# Mutating a minibinder against Trm1

Our target is the tRNA G26 N,N-dimethylase Trm1 from Longimicrobium.

Target sequence: MSDLIRQRRANRSRFLEMLYRCSEEQATEYVDGYEIADELAIERVDAERIVRYLEDHGFAAKTGRTGMVVRITAAGIDEVERRLAPEDDE

Starting binder sequence: SEETKRKVRAAFLYFRDNMPRLEAELDRLIAAGDVAAVSAFLDSAFDAAEALLESKESAPEYKEMIRRVVQLKGKALEFLERKAQ

A model of the two together, with the target as the first chain:
Amino acid sequence: MSDLIRQRRANRSRFLEMLYRCSEEQATEYVDGYEIADELAIERVDAERIVRYLEDHGFAAKTGRTGMVVRITAAGIDEVERRLAPEDDE
Amino acid sequence: SEETKRKVRAAFLYFRDNMPRLEAELDRLIAAGDVAAVSAFLDSAFDAAEALLESKESAPEYKEMIRRVVQLKGKALEFLERKAQ
């Protein structure tokens, strides 16, 4: 049970970090969340749950009724950078 | 399923055959500042894209087309978001 929770937390973090990296590297902020899931070896249903979790926390926005066209929000960017910043200067 | 595969292929072919036209049309609407027309473009184009955007196809040409469709949708959405501010 605790290993599953740890896995889910790790996958949420990895997913958000990928959204961040894509937003830094591409002209548009919108990306295919299923492609991120494939890259991270996360099952599609789990990626959908992750995106809903990130939306509920204001870190990501999904558009449209179907598919997984997603962007990171300003709050999501701030959160990733907070996690990645050096301890003593954060 | 075979029905899902047929829909995915039909969507792929539609965008393959029409992407230059769709890209040019969206650019024209954005340049005109036509919020209603960009919104209608978005609704119409992405009904056609539904099967492709949900696809599990791993073939490189499908992945590339999905990426282009997402970029097209993103451009329209970013325009609408700027106008809503």

Every structure and binding effect we discuss is inferred by computation, and none has been observed in an experiment.

## G to E at position 74

Our first candidate changes G to E at position 74, in the binder's third helix, where the glycine just grazes the target's Y30.

The result is a large predicted loss, and the starting design remains the current lead. The candidate has no reliable bound pose, so we cannot read off new contacts. Glycine lets a helix approach another surface very closely, and there is probably little room here for a long, charged side chain.

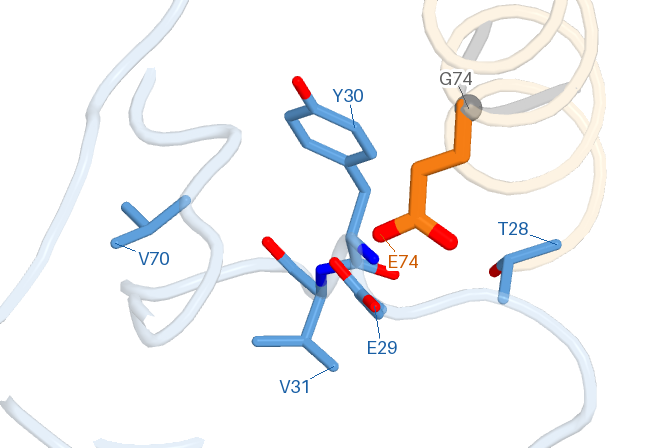
G to E at position 74, laid onto the starting pose near target T28, E29, Y30, V31 and V70, with the old side chain gray, the new one orange and target residues blue. Here and below, any dashes link polar atoms that lie close in one sampled model; some don't hold up in repeat predictions, and the text doesn't count them.

## I to P at position 66

In the same helix, we try I to P at position 66. The isoleucine rests against the target's D32.

This candidate is predicted to bind much worse, so we leave it behind. It cannot be placed on the target with confidence. Proline lacks the backbone NH that a helix uses for hydrogen bonding, so it may distort the helix as well as remove the isoleucine's contact.

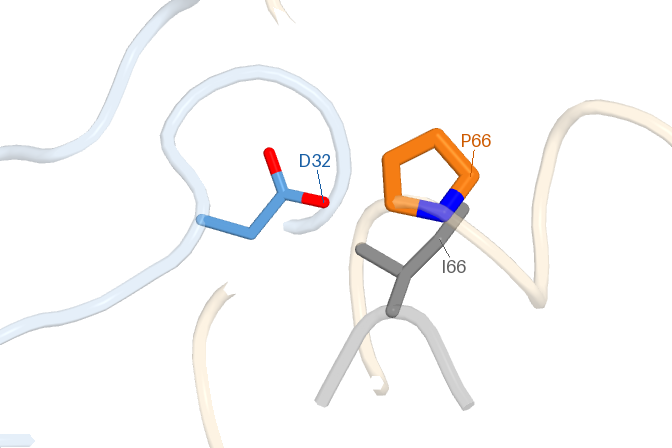
I to P at position 66, beside target D32.

## E to R at position 78

Now take E to R at position 78, also in helix 3. This glutamate lies against the target's T28 and Y30 and hydrogen bonds to the backbone of target E29, although it sits near that residue's negative side chain.

The mutation is predicted to be deleterious, and we drop it. No dependable pose emerges. A positive charge might seem a natural partner for E29, but arginine cannot accept a hydrogen bond as glutamate does, and that backbone bond may matter more than the repulsion.

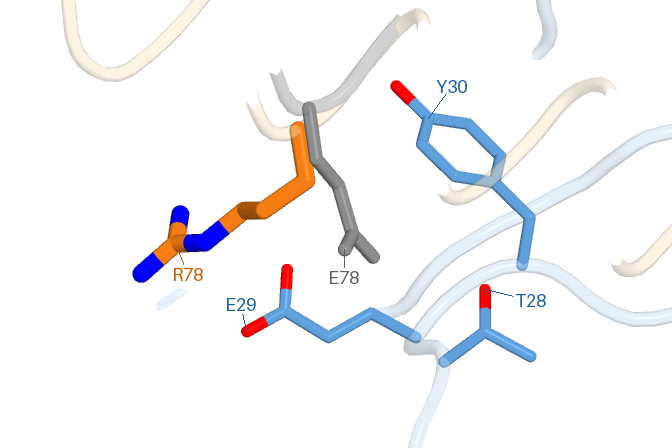
E to R at position 78, with target T28, E29 and Y30.

## A to N at position 48

We move to helix 2 for A to N at position 48. The alanine has no persistent contact with the target.

Here we get a predicted gain, and this candidate becomes the current lead. The asparagine makes no lasting contact either, and elsewhere the binder's L53 loses its packing against target V69. The contacts do not explain the improvement.

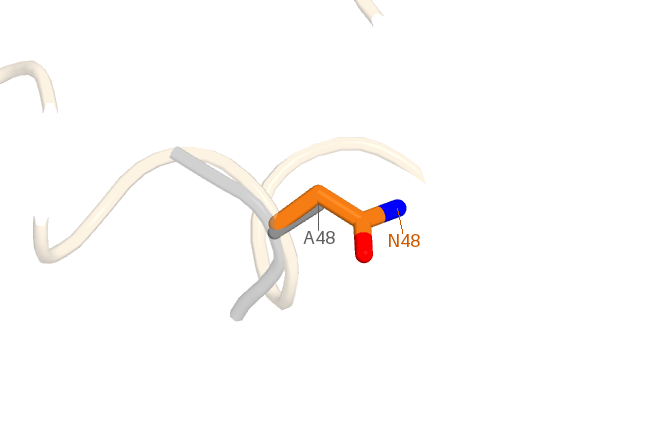
A to N at position 48, with no target residue close enough to draw.

## E to L at position 78

With N48 in place, we try E to L at position 78. The glutamate still touches target T28 and Y30 and bonds to the backbone of E29, close to its like charge.

The candidate is predicted to bind worse, and the current lead stands. Leucine only brushes E29, while the binder's K56 picks up a contact with target R44. Removing the charge repulsion apparently does not make up for the lost hydrogen bond and packing.

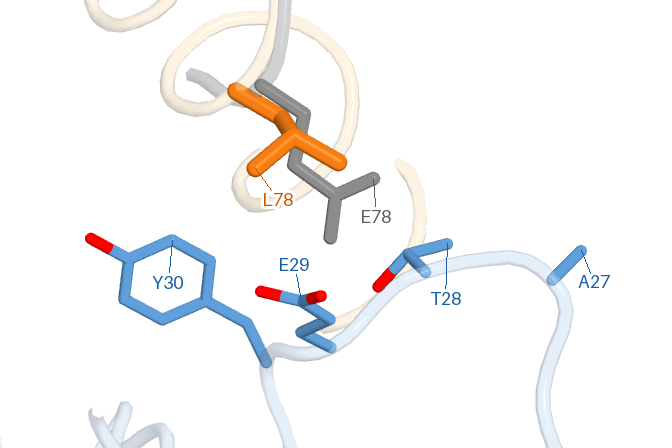
E to L at position 78, with target A27, T28, E29 and Y30.

## Q to R at position 71

Next comes Q to R at position 71 of the binder, in helix 3. The glutamine makes only glancing contact with the target's T28.

This mutation is predicted to be beneficial, so the current lead now carries N48 and R71. The arginine touches T28 just as lightly, and the binder's E81 now sits near the like charge of target E29. Extra positive charge may suit this acidic stretch of the target, but no new salt bridge appears to support that idea.

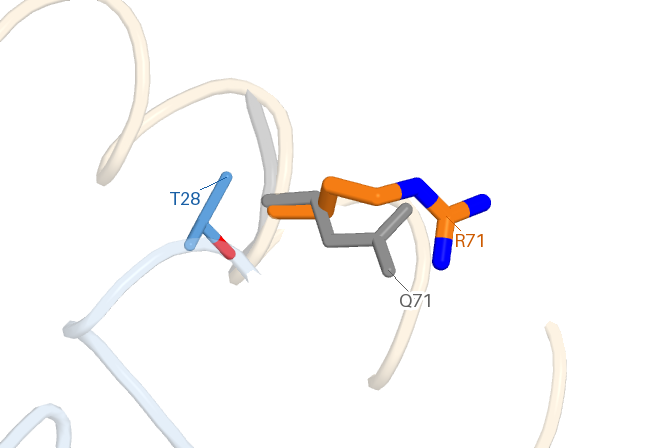
Q to R at binder position 71, beside target T28.

## E to L at position 78, in the R71 binder

We now make E to L at position 78 on this updated lead. The glutamate has the same partners as before: target T28, Y30 and the backbone of E29.

The outcome is a predicted loss, and E78 stays. This time leucine does settle against T28, E29 and Y30, and the binder's E81 is no longer close to the charge of E29. So packing alone seems insufficient. What both leucine and arginine lack is a side chain that can accept the backbone hydrogen bond.

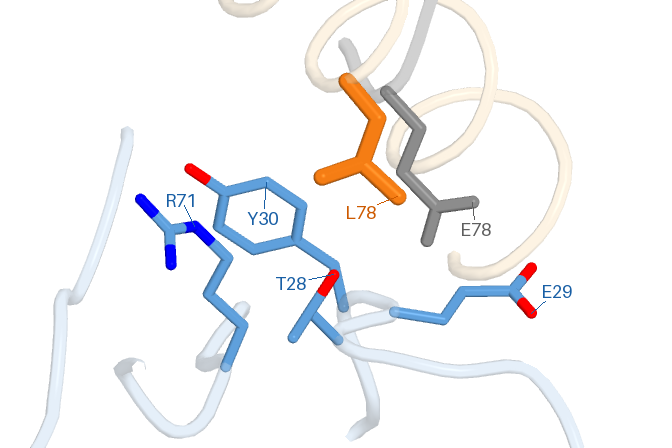
E to L at position 78, with target T28, E29, Y30 and R71.

## E to Y at position 81

Near the end of helix 3, consider E to Y at position 81. The glutamate leans on target Y30 and hydrogen bonds to it, forms a salt bridge with the target's R71, and lies near the like charge of E29.

Predicted binding is far worse, and we discard the candidate. Its placement on the target is uncertain. Tyrosine can form hydrogen bonds, but it has no charge for the salt bridge, and its ring may fit poorly beside Y30.

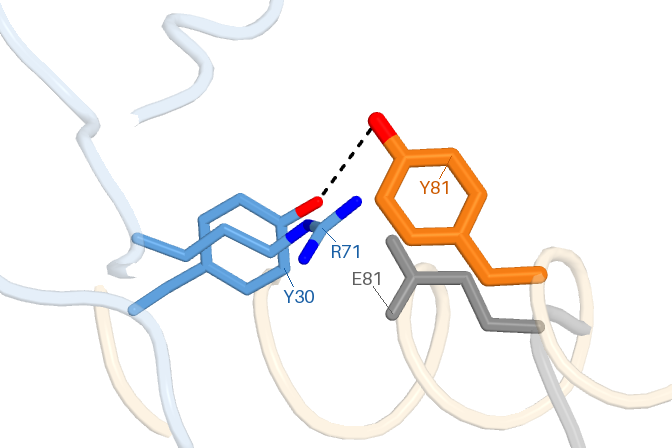
E to Y at position 81, with target Y30 and R71.

## F to A at position 12

In helix 1, we make F to A at position 12. The phenylalanine does not consistently touch the target.

This is predicted to be deleterious, so we keep F12. Alanine makes no regular contact either, yet the interface shifts. The binder's E54 gains a hydrogen bond to target T66 and trades its backbone bond to G67 for packing against it. Binder K56 gains a salt bridge with target E48, while binder E50 loses its contact with T66. Perhaps the large ring supports the fold that positions those residues.

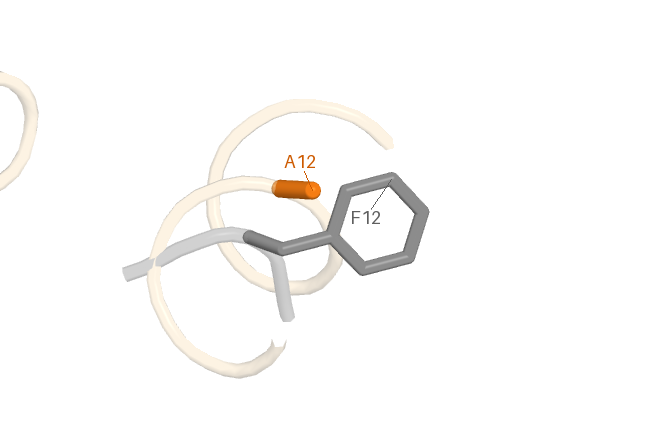
F to A at position 12, with no target residue near enough to show.

## L to I at position 53

Back in helix 2, we try L to I at position 53. In the current lead, this leucine skims the target's Y34, G67 and V69.

The candidate is predicted to bind worse and is set aside. Isoleucine does nestle against V69, and the binder's E54 gains contact with target Y34, so the contacts do not account for the loss. One possibility is that isoleucine, which branches close to the backbone, sits less comfortably in the helix.

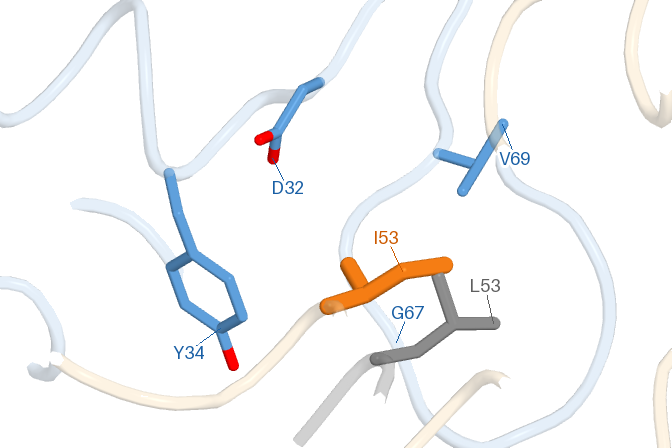
L to I at position 53, with target D32, Y34, G67 and V69.

## E to Y at position 50

One helical turn earlier, we have E to Y at position 50. The glutamate lies against T66, in a loop of the target.

A large predicted loss follows, and the current lead is unchanged. Tyrosine also lies against T66, so the contacts give no clear reason. The ring may be too bulky, or the negative charge may be useful near a loop that carries target R65.

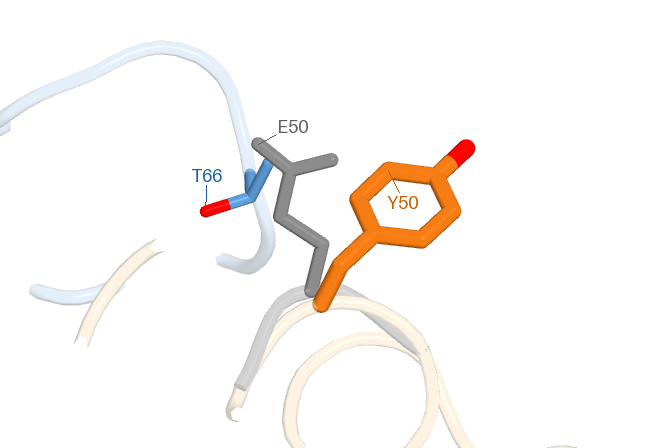
E to Y at position 50, beside target T66.

## E to D at position 81

Now we shorten a side chain, with E to D at position 81. Recall that the glutamate both contacts and hydrogen bonds to target Y30, pairs with target R71, and sits near E29.

The mutation is predicted to be deleterious, and we retain E81. Aspartate preserves the hydrogen bond and the salt bridge and avoids the charge of E29, but it no longer packs against Y30. Together with the tyrosine candidate, this suggests that the position needs both a negative charge and glutamate's reach.

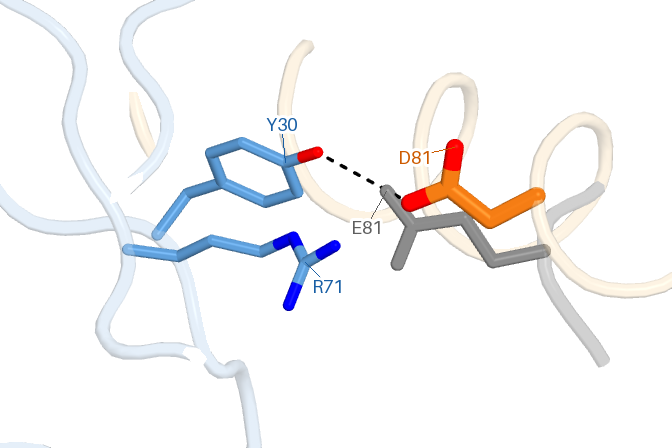
E to D at position 81, with target Y30 and R71.

## K to L at position 73

In the middle of helix 3, we try K to L at position 73. In the current lead, the lysine only brushes target T63 and G64.

This candidate is predicted to bind much better and becomes the current lead, adding L73 to N48 and R71. Leucine itself just grazes target V69, and the new interactions appear on helix 2. There, the binder's D43 forms a salt bridge with target R65, and its F46 packs against T63 and R65. Replacing a long, positive side chain with a compact hydrophobic one plausibly lets this arginine-bearing loop settle against the binder.

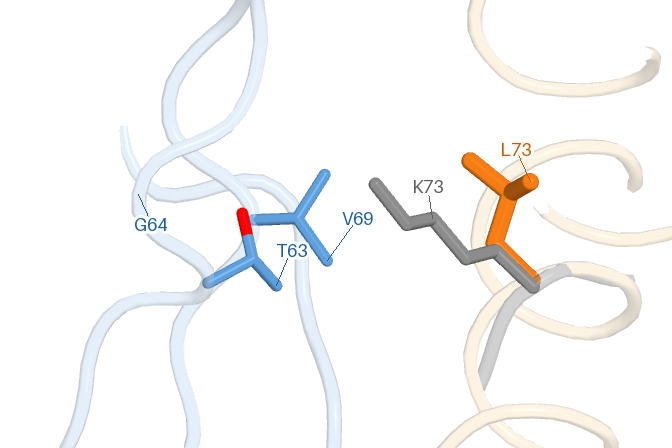
K to L at position 73, with target T63, G64 and V69.

## L to F at position 77

One turn along is L to F at position 77. The leucine sits against the target's Y30 and T63.

We see a predicted loss and keep the leucine. Phenylalanine reaches the same partners, so the difference may be one of shape: a larger, rigid ring could fit this space less well.

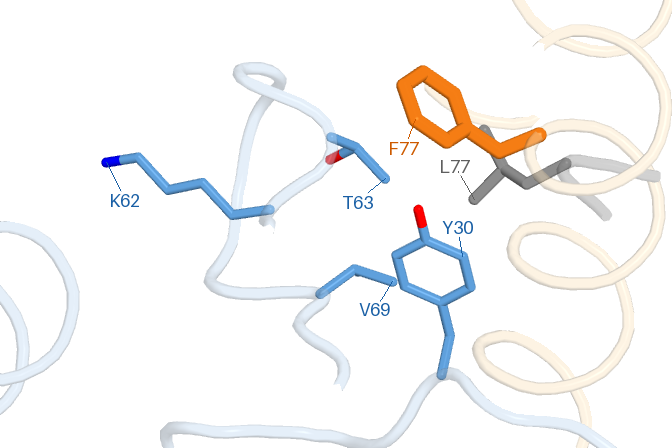
L to F at position 77, with target Y30, K62, T63 and V69.

## R to E at position 67

Our next candidate reverses a charge in helix 3, with R to E at position 67. The arginine lies along the target's E35 and forms a salt bridge with it.

The reversal is predicted to be strongly deleterious, so R67 stays. No convincing bound pose is found. Most likely, an attraction has become a repulsion between neighboring glutamates.

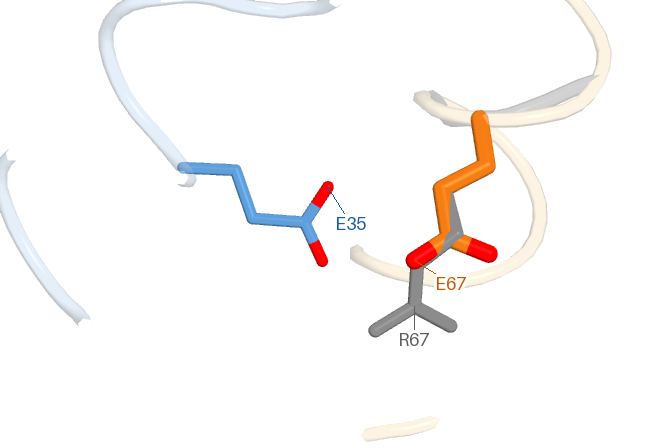
R to E at position 67, laid onto the earlier design's pose beside target E35.

## E to D at position 54

At the end of helix 2, we make E to D at position 54. The glutamate hydrogen bonds to target R44 through its backbone, and also to target T66.

This mutation is predicted to be neutral, and we do not carry it forward. Aspartate keeps both bonds and adds one to the backbone of target G67, with no evident net benefit. Since the bond to R44 uses the binder's backbone, it probably depends little on side chain length.

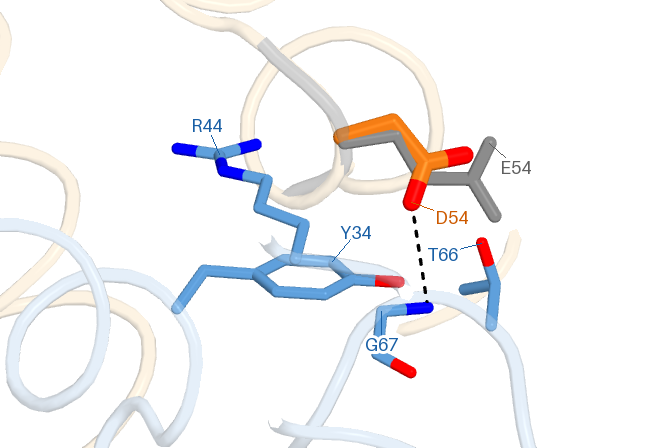
E to D at position 54, with target Y34, R44, T66 and G67.

## F to M at position 46

Also in helix 2, consider F to M at position 46. The phenylalanine now spans target T63, R65, T66 and V69.

The candidate is predicted to bind worse, so F46 remains. Methionine holds on to T63 and R65 but loses T66 and V69, and the binder's R67 no longer packs against target E35. A slender, flexible chain probably cannot cover this patch as a broad ring does.

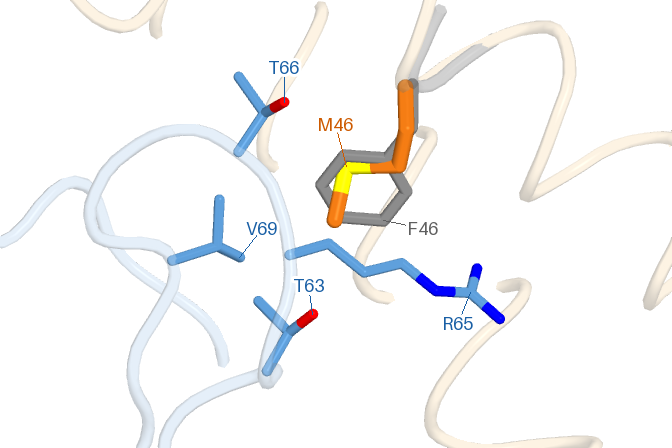
F to M at position 46, with target T63, R65, T66 and V69.

## The final design

The best design carries A to N at position 48, Q to R at position 71 and K to L at position 73. It is predicted to bind far better than the start, and its modelled interface is a confident one.

Final binder sequence: SEETKRKVRAAFLYFRDNMPRLEAELDRLIAAGDVAAVSAFLDSAFDNAEALLESKESAPEYKEMIRRVVRLLGKALEFLERKAQ

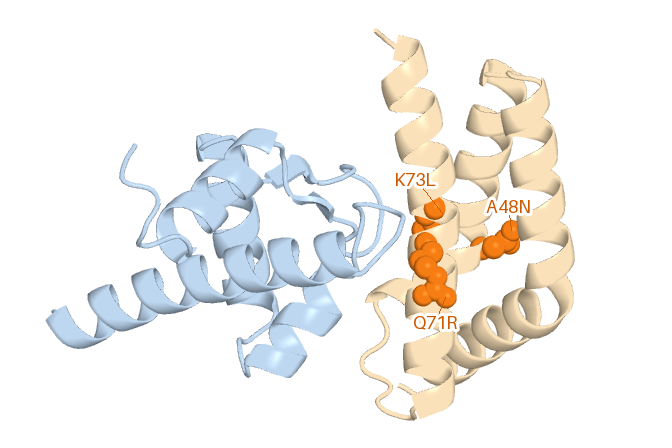
The final complex, with the target pale blue, the binder pale orange and the side chains that differ from the start as orange spheres.

## What this target wants from a binder

The predictions favor a binder that engages the target with helices 2 and 3. On helix 3, they favor aliphatic side chains: I66 against target D32, V70 against target Y30, V31, D32 and V69, and L77 against target Y30 and T63. Position 70 is untested, so its role rests on the modelled structure. Leucine is preferred to lysine at position 73, apparently because helix 2 can then meet the target's loop from T63 to T66 with an aromatic F46 and an acidic D43.

Around this center, the predictions favor specific polar partners: binder R67 for target E35, E78 for the backbone of target E29, and E81 for target Y30 and R71. Glutamate suits position 50 beside target T66, and either acid serves at 54, whose backbone joins that of binder S55 in bonding to target R44. Binder N48, R71, F12 and L53 are also preferred to the alternatives tried, for less certain reasons.

They argue against proline at 66, glutamate at 67 or in place of G74, and aromatic rings at 50, 77 or 81. They also caution against replacing E78 or shortening E81 just because a like charge lies nearby, since the interactions those glutamates make appear to be worth more.